Client: The target is a Pseudomonadota signal transduction protein with CBS domains, or possibly one domain of it.

Target sequence: MSKPAVSELILHRSPIVMRDTATVLEACKIMQKHRIGAIIVVDEEKRPVGIFTGRDAVNRVLAKGLDGRRTLLSAVMTAKPDCVSPDWVTLDALRQMSDCGYRHLPVVKDGKIVGLVSRGDFRLMDQVRLDEETGYWERI

Starting binder: MKKEELRKIYLKARELFLKDQKELAKYLNEIDDDQLIASLMYKLVKDGTKEMSSEEAFEEIYKQYKEYLQ

In silico complex, binder last:
Amino acid sequence: MSKPAVSELILHRSPIVMRDTATVLEACKIMQKHRIGAIIVVDEEKRPVGIFTGRDAVNRVLAKGLDGRRTLLSAVMTAKPDCVSPDWVTLDALRQMSDCGYRHLPVVKDGKIVGLVSRGDFRLMDQVRLDEETGYWERI
Amino acid sequence: MKKEELRKIYLKARELFLKDQKELAKYLNEIDDDQLIASLMYKLVKDGTKEMSSEEAFEEIYKQYKEYLQ
């Protein structure tokens, strides 16, 4: 059977980006409005420079006693995140997330942001297939 | 997620936000849904000092979250 590509997961979605000078509260508002868990952070020239997640708002802002209304994304984002291309097989992207503990991966083509994949984009069947590929080495 | 489960999560998070934000951080980290976490963070910071009942505040966040669940 052919394995689906990341491009199929992102086909009908535009990535949501925010400037590194936006605040944490503004990012949480956008994530709530668009029903997403992560924002790709861009610089003045629209280049991807980081990623910020709902969990980052907890661990890097709330838990640190910082004020999300005044804290800039540049201060608390994950800089230079690992990315994948649209041509990746979806199971390979899921494997990367599982192995590295990522919940979200930016999708980049030719230096441009073309999407974002999240753990929630994968169905239970995809998780079972990953387990079958990685967990049943035996014989020999 | 069912409405009653979301209501319990929101009300607990609001209680912790007002009392002990370190415990709130620990509680929110147990949620395996970064979108829900972001929504809760936005609403708690925006609405945490407003004079409204906990039920009124919950119904606002449930309306937004219900659209996500469909």
């Amino acid at each position: 059977m052919s394995k689906p590509a990341v491009s199929e997961l992102i086909l009908h979605r535009s990535p949501i980006v925010m400037r590194d000078t936006a605040t944490v509260l503004e990012a949480c508002k956008i994530m709530q409005k668009h029903r997403i868990g992560a924002i790709i952070v861009v610089d003045e020239e629209k280049r991807p420079v980081g990623i910020f997640t709902g969990r980052d708002a907890v661990n890097r802002v709330l838990a640190k006693g910082l004020d999300g209304r005044r804290t800039l994304l540049s201060a608390v984002m994950t800089a230079k995140p690992d990315c994948v291309s649209p041509d990746w097989v979806t199971l390979d992207a899921l494997r990367q997330m599982s192995d590295c503990g990522y919940r979200h991966l930016p999708v980049v083509k030719d230096g441009k942001i073309v999407g974002l994949v999240s753990r929630g984009d994968f169905r239970l069947m995809d998780q079972v297939r990953l387990d079958e590929e990685t967990g049943y080495w035996e014989r020999i | 997620m069912k409405k009653e489960e979301l209501r319990k999560i929101y009300l607990k998070a609001r209680e912790l936000f007002l009392k002990d934000q370190k415990e709130l951080a620990k509680y929110l980290n147990e949620i395996d849904d970064d979108q829900l976490i972001a929504s809760l963070m936005y609403k708690l910071v925006k609405d945490g000092t407003k004079e409204m009942s906990s039920e009124e505040a919950f119904e606002e966040i449930y309306k937004q979250y219900k659209e996500y669940l469909q």

Consultant: Every structure and outcome here is computed, with no measured affinities behind the rankings.

Client: Take the binder's aspartate 32 to glutamate, aspartate 34 to asparagine and glutamine 64 to arginine. On the target, Asp32 pairs with Arg103 and Arg119, Asp34 with Arg55 and His104, and Gln64 with Gln32.

Consultant: That variant ranks far lower, with no reliable pose. Losing negative charge and adding positive charge may suit this arginine-rich surface poorly.

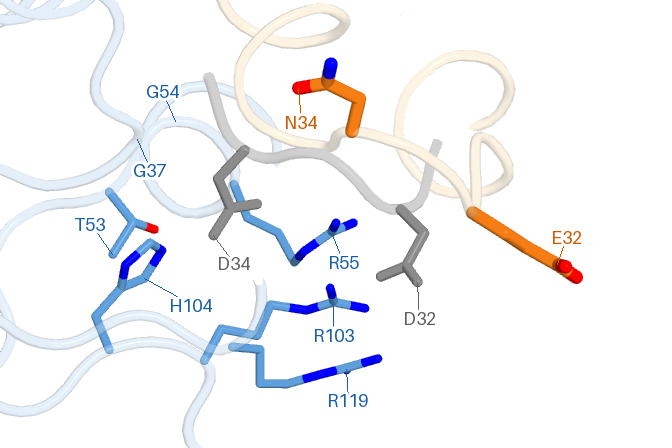
Aspartate 34 to asparagine and aspartate 32 to glutamate, overlaid on the earlier pose near target Arg55 and Arg103 (old side chains gray, new orange, target blue). Each close-up shows one of several predicted models, with close polar atoms joined by dashes; the text goes by what most predictions agree on, which may be fewer bonds.

Client: What about aspartate 33 to proline and glutamine 35 to arginine? Asp33 grazes target Arg55; Gln35 lies against target Arg35 and Ile36.

Consultant: It underperforms badly in silico, and its placement is uncertain. Charge repulsion or a stiffened loop could be responsible.

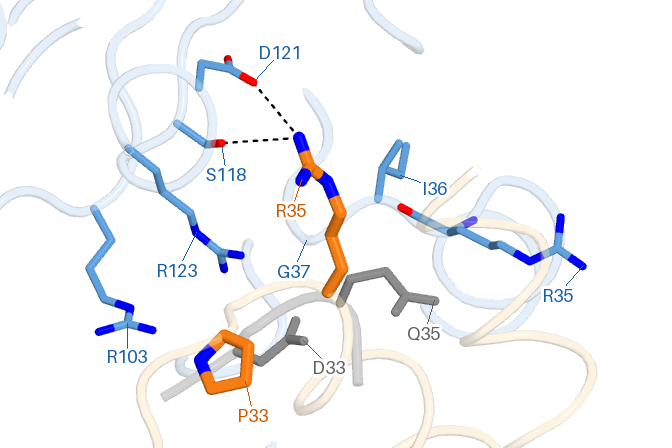
Glutamine 35 to arginine and aspartate 33 to proline, near target Arg35 and Ile36.

Client: And glutamine 35 to phenylalanine with methionine 41 to phenylalanine? Met41 touches target Ala57, Val58 and Leu62.

Consultant: This ranks higher and becomes the best design so far. Phe35 adds target Gln32 to its neighbours, while Phe41 reaches target Val24, Cys28, Val61 and Gly68. The rings probably bury more nonpolar surface, though their contributions cannot be separated.

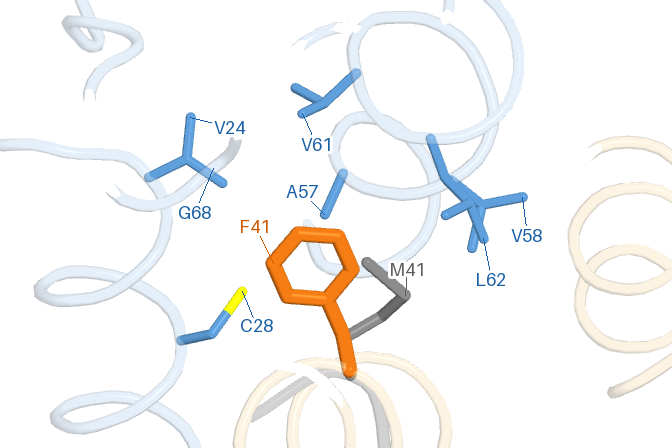
Methionine 41 to phenylalanine, among target Val24, Cys28 and Val61.

Client: From there, leucine 24 to phenylalanine and isoleucine 31 to threonine? Leu24 meets target Leu62, and Ile31's backbone hydrogen-bonds to target Arg55.

Consultant: The pair is expected to hurt greatly. Both contacts survive, and small packing losses elsewhere hardly explain the drop.

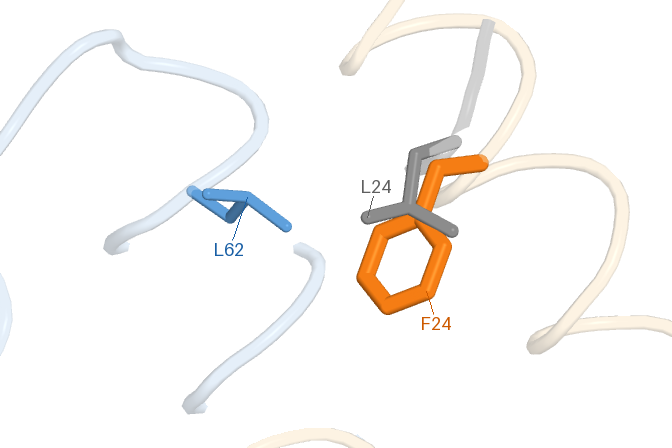
Leucine 24 to phenylalanine, beside target Leu62.

Client: Glutamine 21 to lysine, lysine 43 to leucine and glutamine 64 to threonine? Gln21 brushes target Leu62, Lys43 has no steady partner, and Gln64 now hydrogen-bonds to target Arg35.

Consultant: The variant outperforms its parent in silico, becoming the best design so far. Lys21 rests on target Leu62. Leu43 covers target Gln32, which also hydrogen-bonds with the binder's Thr64 and Glu60. Enclosing that glutamine plausibly helps.

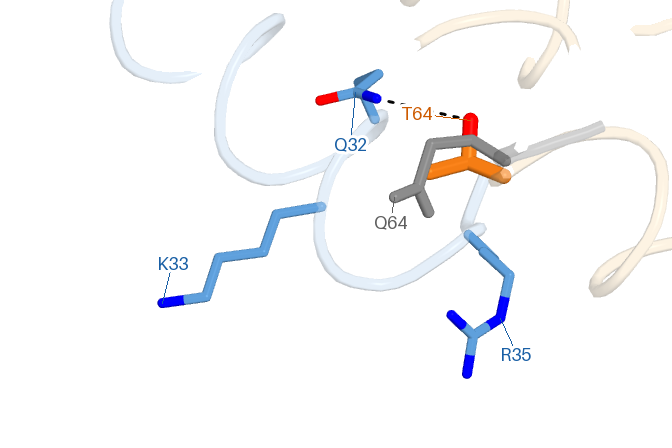
Glutamine 64 to threonine, near target Gln32 and Arg35.

Client: Building on that, alanine 38 to phenylalanine, glutamate 60 to leucine and glutamate 67 to methionine? Ala38 sits against target Cys28 and Met31, Glu60 bonds to target Gln32, and Glu67 pairs with target Arg35.

Consultant: It ranks much lower, and no dependable complex emerges. The ring may not fit, and two polar partners disappear.

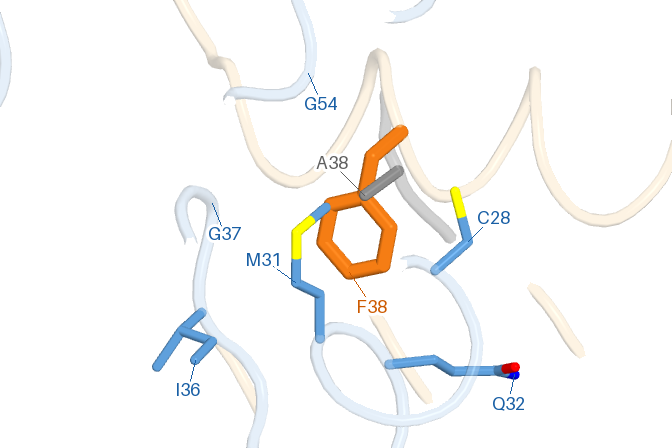
Alanine 38 to phenylalanine, near target Cys28 and Met31.

Client: Phenylalanine 35 to methionine and tyrosine 68 to asparagine? Both rings lean on target Arg35, and Phe35 also on target Gln32 and Ile36.

Consultant: The ranking barely moves, so neither is kept. Both replacements still touch target Arg35, and Met35 retains target Ile36, suggesting neither ring is essential.

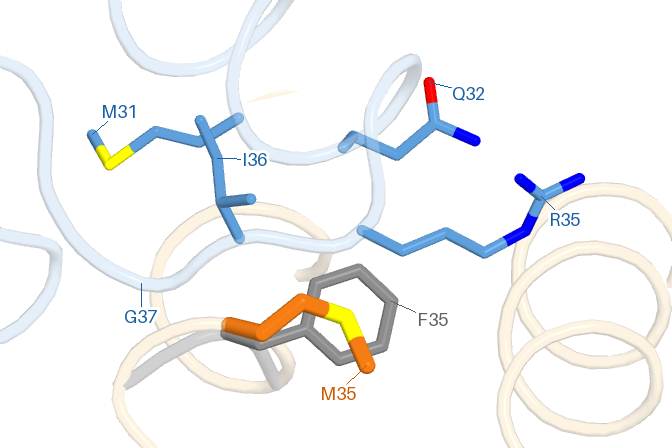
Phenylalanine 35 to methionine, beside target Arg35 and Ile36.

Client: Aspartate 32 to glutamate, phenylalanine 35 to glutamine and serine 39 to asparagine? Asp32 pairs with target Arg103, Phe35 covers target Arg35 and Ile36, and Ser39 touches target Gln32.

Consultant: These are expected to hurt considerably. Those contacts persist, but the binder's Ala38, Phe41 and Leu43 each lose one. A polar residue at 35 may loosen this helix's fit.

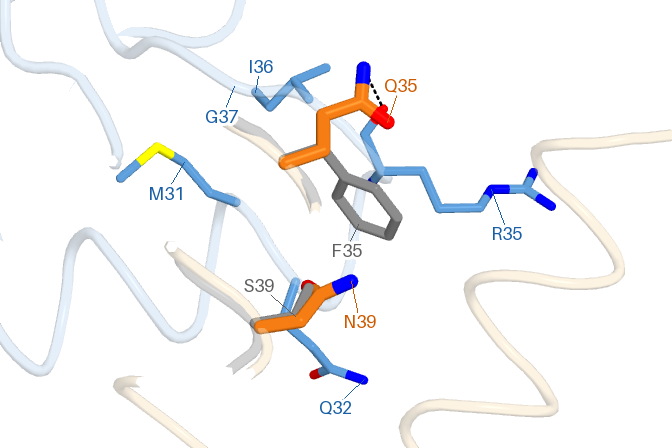
Phenylalanine 35 to glutamine and serine 39 to asparagine, near target Gln32 and Ile36.

Client: Lysine 22 to phenylalanine, leucine 28 to phenylalanine and alanine 38 to glycine? Lys22 skims target Ala63, Leu28 contacts target Val58, and Ala38 meets target Cys28 and Met31.

Consultant: This one ranks lower. Phe28 gains target Leu62, but Phe22 adds nothing and Gly38 hardly reaches the target. Removing alanine's methyl probably leaves a gap.

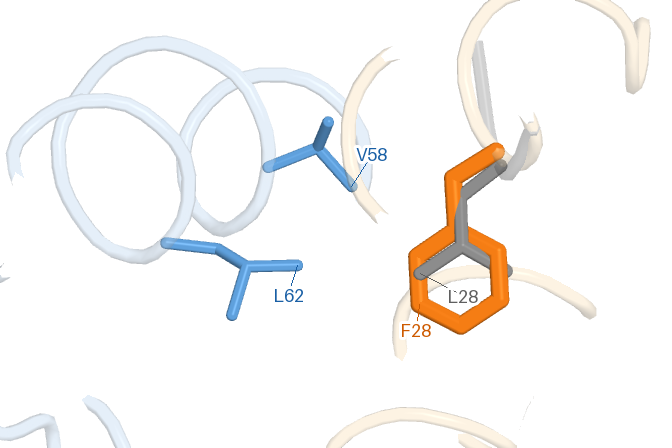
Leucine 28 to phenylalanine, beside target Val58 and Leu62.

Client: Isoleucine 31 to tryptophan, alanine 38 to methionine and tyrosine 42 to leucine? Ile31's backbone holds target Arg55, Ala38 faces target Cys28, and Tyr42 spans target Leu25, Cys28 and Lys29.

Consultant: In silico, it underperforms by a wide margin. Trp31 keeps the backbone bond and Met38 touches more, but Leu42 misses target Leu25, and the binder's Ile37 leaves target Gly54. Bulk at 38 may push the helix away.

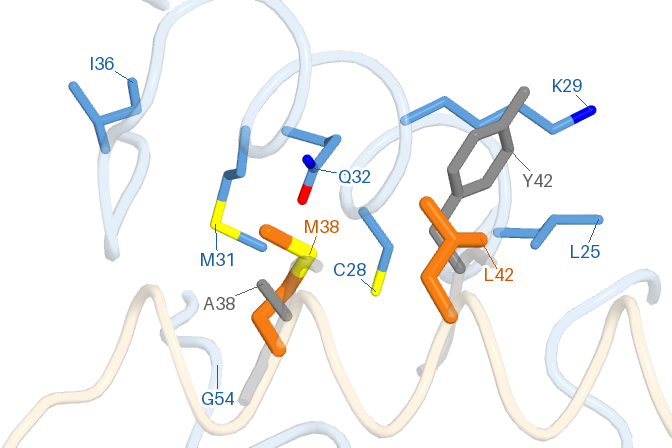
Alanine 38 to methionine and tyrosine 42 to leucine, near target Leu25, Cys28 and Met31.

Client: Isoleucine 37 to proline, phenylalanine 41 to tryptophan and glutamate 67 to asparagine? Ile37 covers target Gly54 and Val58, Phe41 fills the nonpolar pocket, and Glu67 pairs with target Arg35.

Consultant: The combination is expected to hurt. Trp41 stays in the pocket, but Pro37 makes little contact and Asn67 loses the salt bridge, either of which could matter.

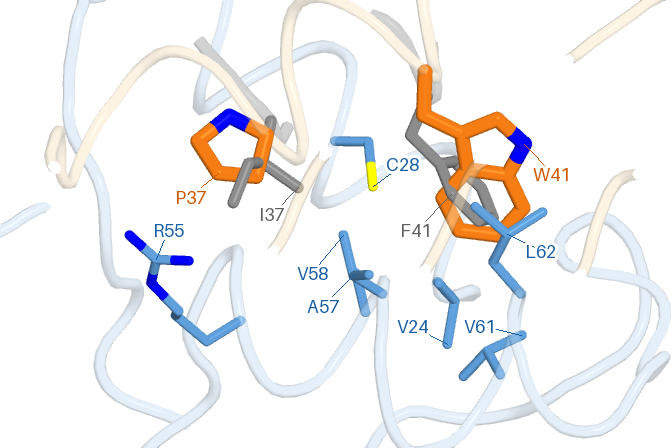
Phenylalanine 41 to tryptophan and isoleucine 37 to proline, near target Val24, Val58 and Val61.

Client: Leucine 28 to isoleucine, phenylalanine 41 to valine and glutamate 60 to arginine? Their partners are target Val58, the pocket and target Gln32, respectively.

Consultant: That ranks far lower. Ile28 keeps its contact, Arg60 finds no steady one, and Val41 falls short of target Val24, Val61 and Gly68. Valine looks too small.

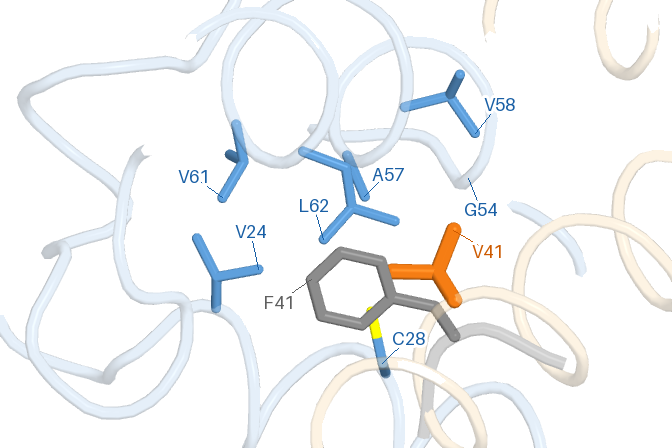
Phenylalanine 41 to valine, among target Val24, Cys28 and Val61.

Client: Leucine 24 to tyrosine and alanine 25 to leucine? Both touch target Leu62, and Ala25 also target Ala63.

Consultant: The result is about level, so neither carries forward. Tyr24 holds its contact and Leu25 adds target Val58. This edge apparently accepts bulk, hinting that threonine 31 was the trouble in the earlier variant with a ring at 24.

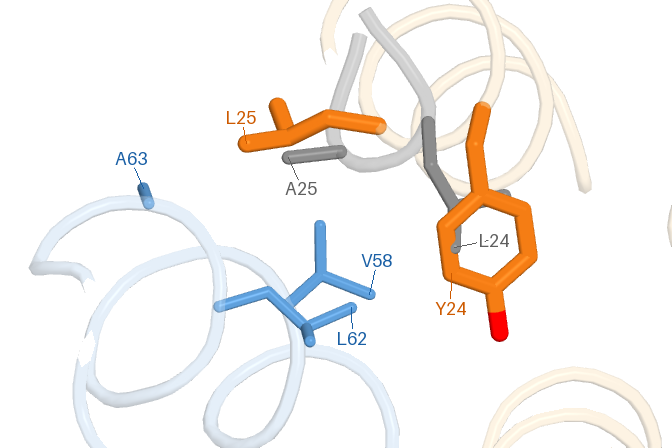
Alanine 25 to leucine and leucine 24 to tyrosine, near target Val58, Leu62 and Ala63.

Client: Lysine 21 to glutamate and phenylalanine 35 to leucine? Lys21 lies on target Leu62, Phe35 on target Gln32, Arg35 and Ile36.

Consultant: Little change is predicted, and the best design so far stands. Only Gln32 drops from those partners. Charge seems unimportant at 21, and leucine seems adequate at 35.

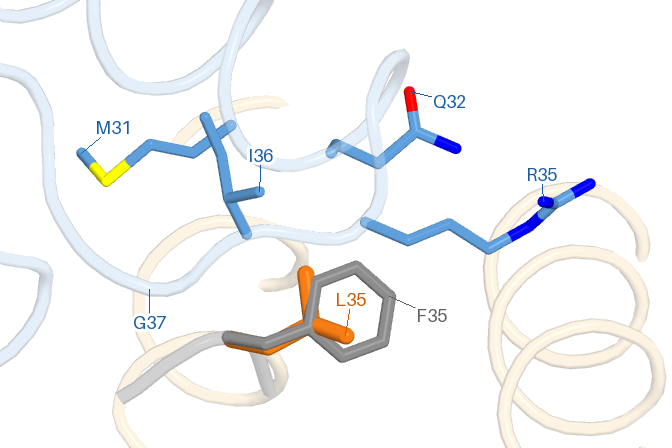
Phenylalanine 35 to leucine, beside target Arg35 and Ile36.

Client: Asparagine 29 to leucine, tyrosine 42 to arginine and leucine 43 to lysine? Asn29 hydrogen-bonds to target Arg55 and Asn59, Tyr42 spans target Leu25 to Lys29, and Leu43 covers target Gln32.

Consultant: It underperforms heavily in silico. Arg42 gains a bond to target Gln32, but Leu29 cannot make side-chain hydrogen bonds and Lys43 disengages. Added positive charge near target Lys29 may also cost something.

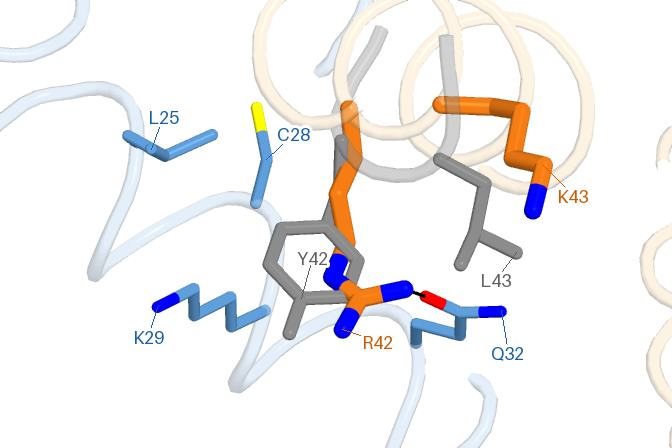
Tyrosine 42 to arginine and leucine 43 to lysine, near target Lys29 and Gln32.

Client: Phenylalanine 35 to glutamine and phenylalanine 41 to methionine, restoring the originals? The rings occupy the target's Ile36 patch and its pocket.

Consultant: Reverting ranks much lower. Gln35 bonds to the backbone of target Arg35, but Met41 loses target Val24, Leu25, Cys28, Val61 and Gly68. That supports the value of nonpolar coverage across these two positions.

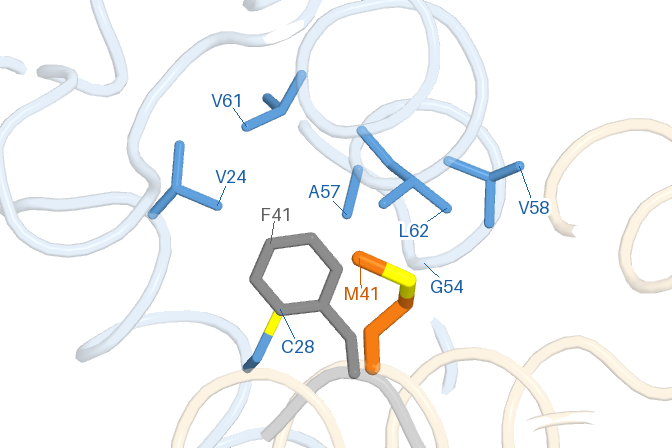
Phenylalanine 41 to methionine, among target Val24, Ala57 and Val61.

Client: Glutamate 60 to threonine and glutamate 67 to aspartate? They engage target Gln32 and Arg35, respectively.

Consultant: They rank about the same and are not adopted. Asp67 preserves the salt bridge, while Thr60 scarcely reaches its partner, so that hydrogen bond seems dispensable.

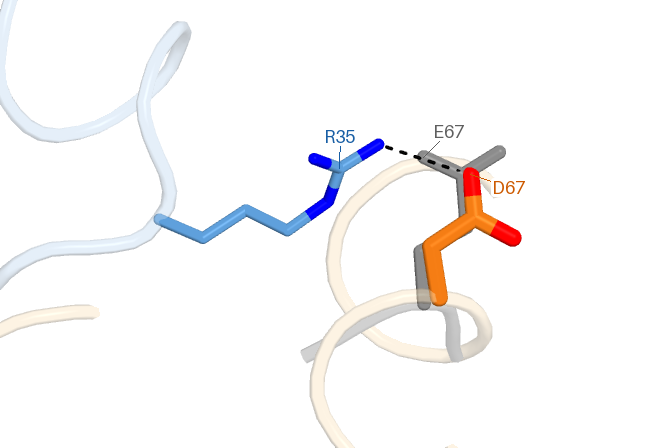
Glutamate 67 to aspartate, beside target Arg35.

Client: Leucine 28 to tyrosine, asparagine 29 to methionine and aspartate 34 to tryptophan? Leu28 touches target Val58, Asn29 bonds to target Arg55 and Asn59, and Asp34 to target Arg55 and His104.

Consultant: These are expected to hurt substantially. Tyr28 keeps its contact, but Met29 loses its bonds and Trp34 contacts target Arg35 instead. Dismantling the network around target Arg55 is the likely cause.

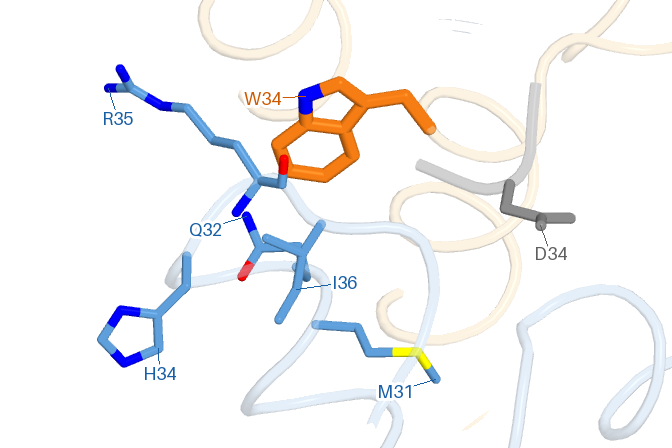
Aspartate 34 to tryptophan, with the earlier binder overlaid on the new pose, near target Arg35 and Ile36.

Client: Which design is best overall?

Consultant: The one carrying Lys21, Phe35, Phe41, Leu43 and Thr64. It ranks far above the start, with a confidently predicted interface.

Final binder: MKKEELRKIYLKARELFLKDKKELAKYLNEIDDDFLIASLFYLLVKDGTKEMSSEEAFEEIYKTYKEYLQ

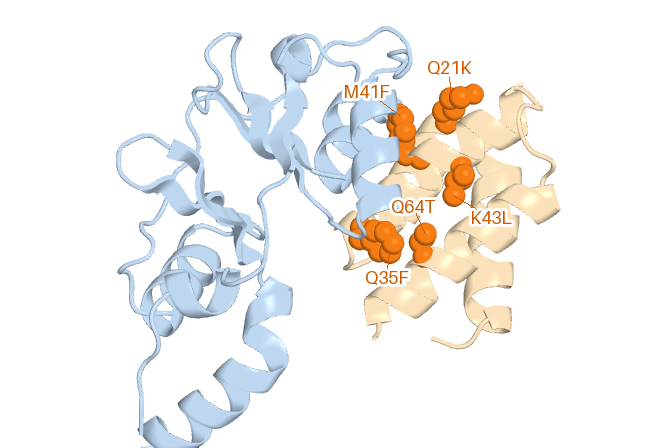
The whole final complex, with the target pale blue, the binder pale orange and changed side chains as orange spheres.

Client: What does this target want from a binder?

Consultant: Substitutions always came in groups, so these are inferences. The predictions favor a nonpolar helix face on the binder: Phe41 in the pocket lined by target Val24, Cys28, Ala57 and Val61, a small Ala38, Ile37 and Tyr42 alongside, and phenylalanine, leucine or methionine at 35.

They also favor polar anchors: Asn29 and Asp34 around target Arg55, Asp32 facing target Arg103, and an acid at 67 for target Arg35. Leu43 and Thr64 suit target Gln32, while binder positions 21, 24, 25, 60 and 68 appear tolerant.

The changes to avoid, by these predictions, are shrinking 41, replacing Ala38 with glycine or something bulky, making 35 polar, stripping the anchors and placing positive charge beside the target's arginines.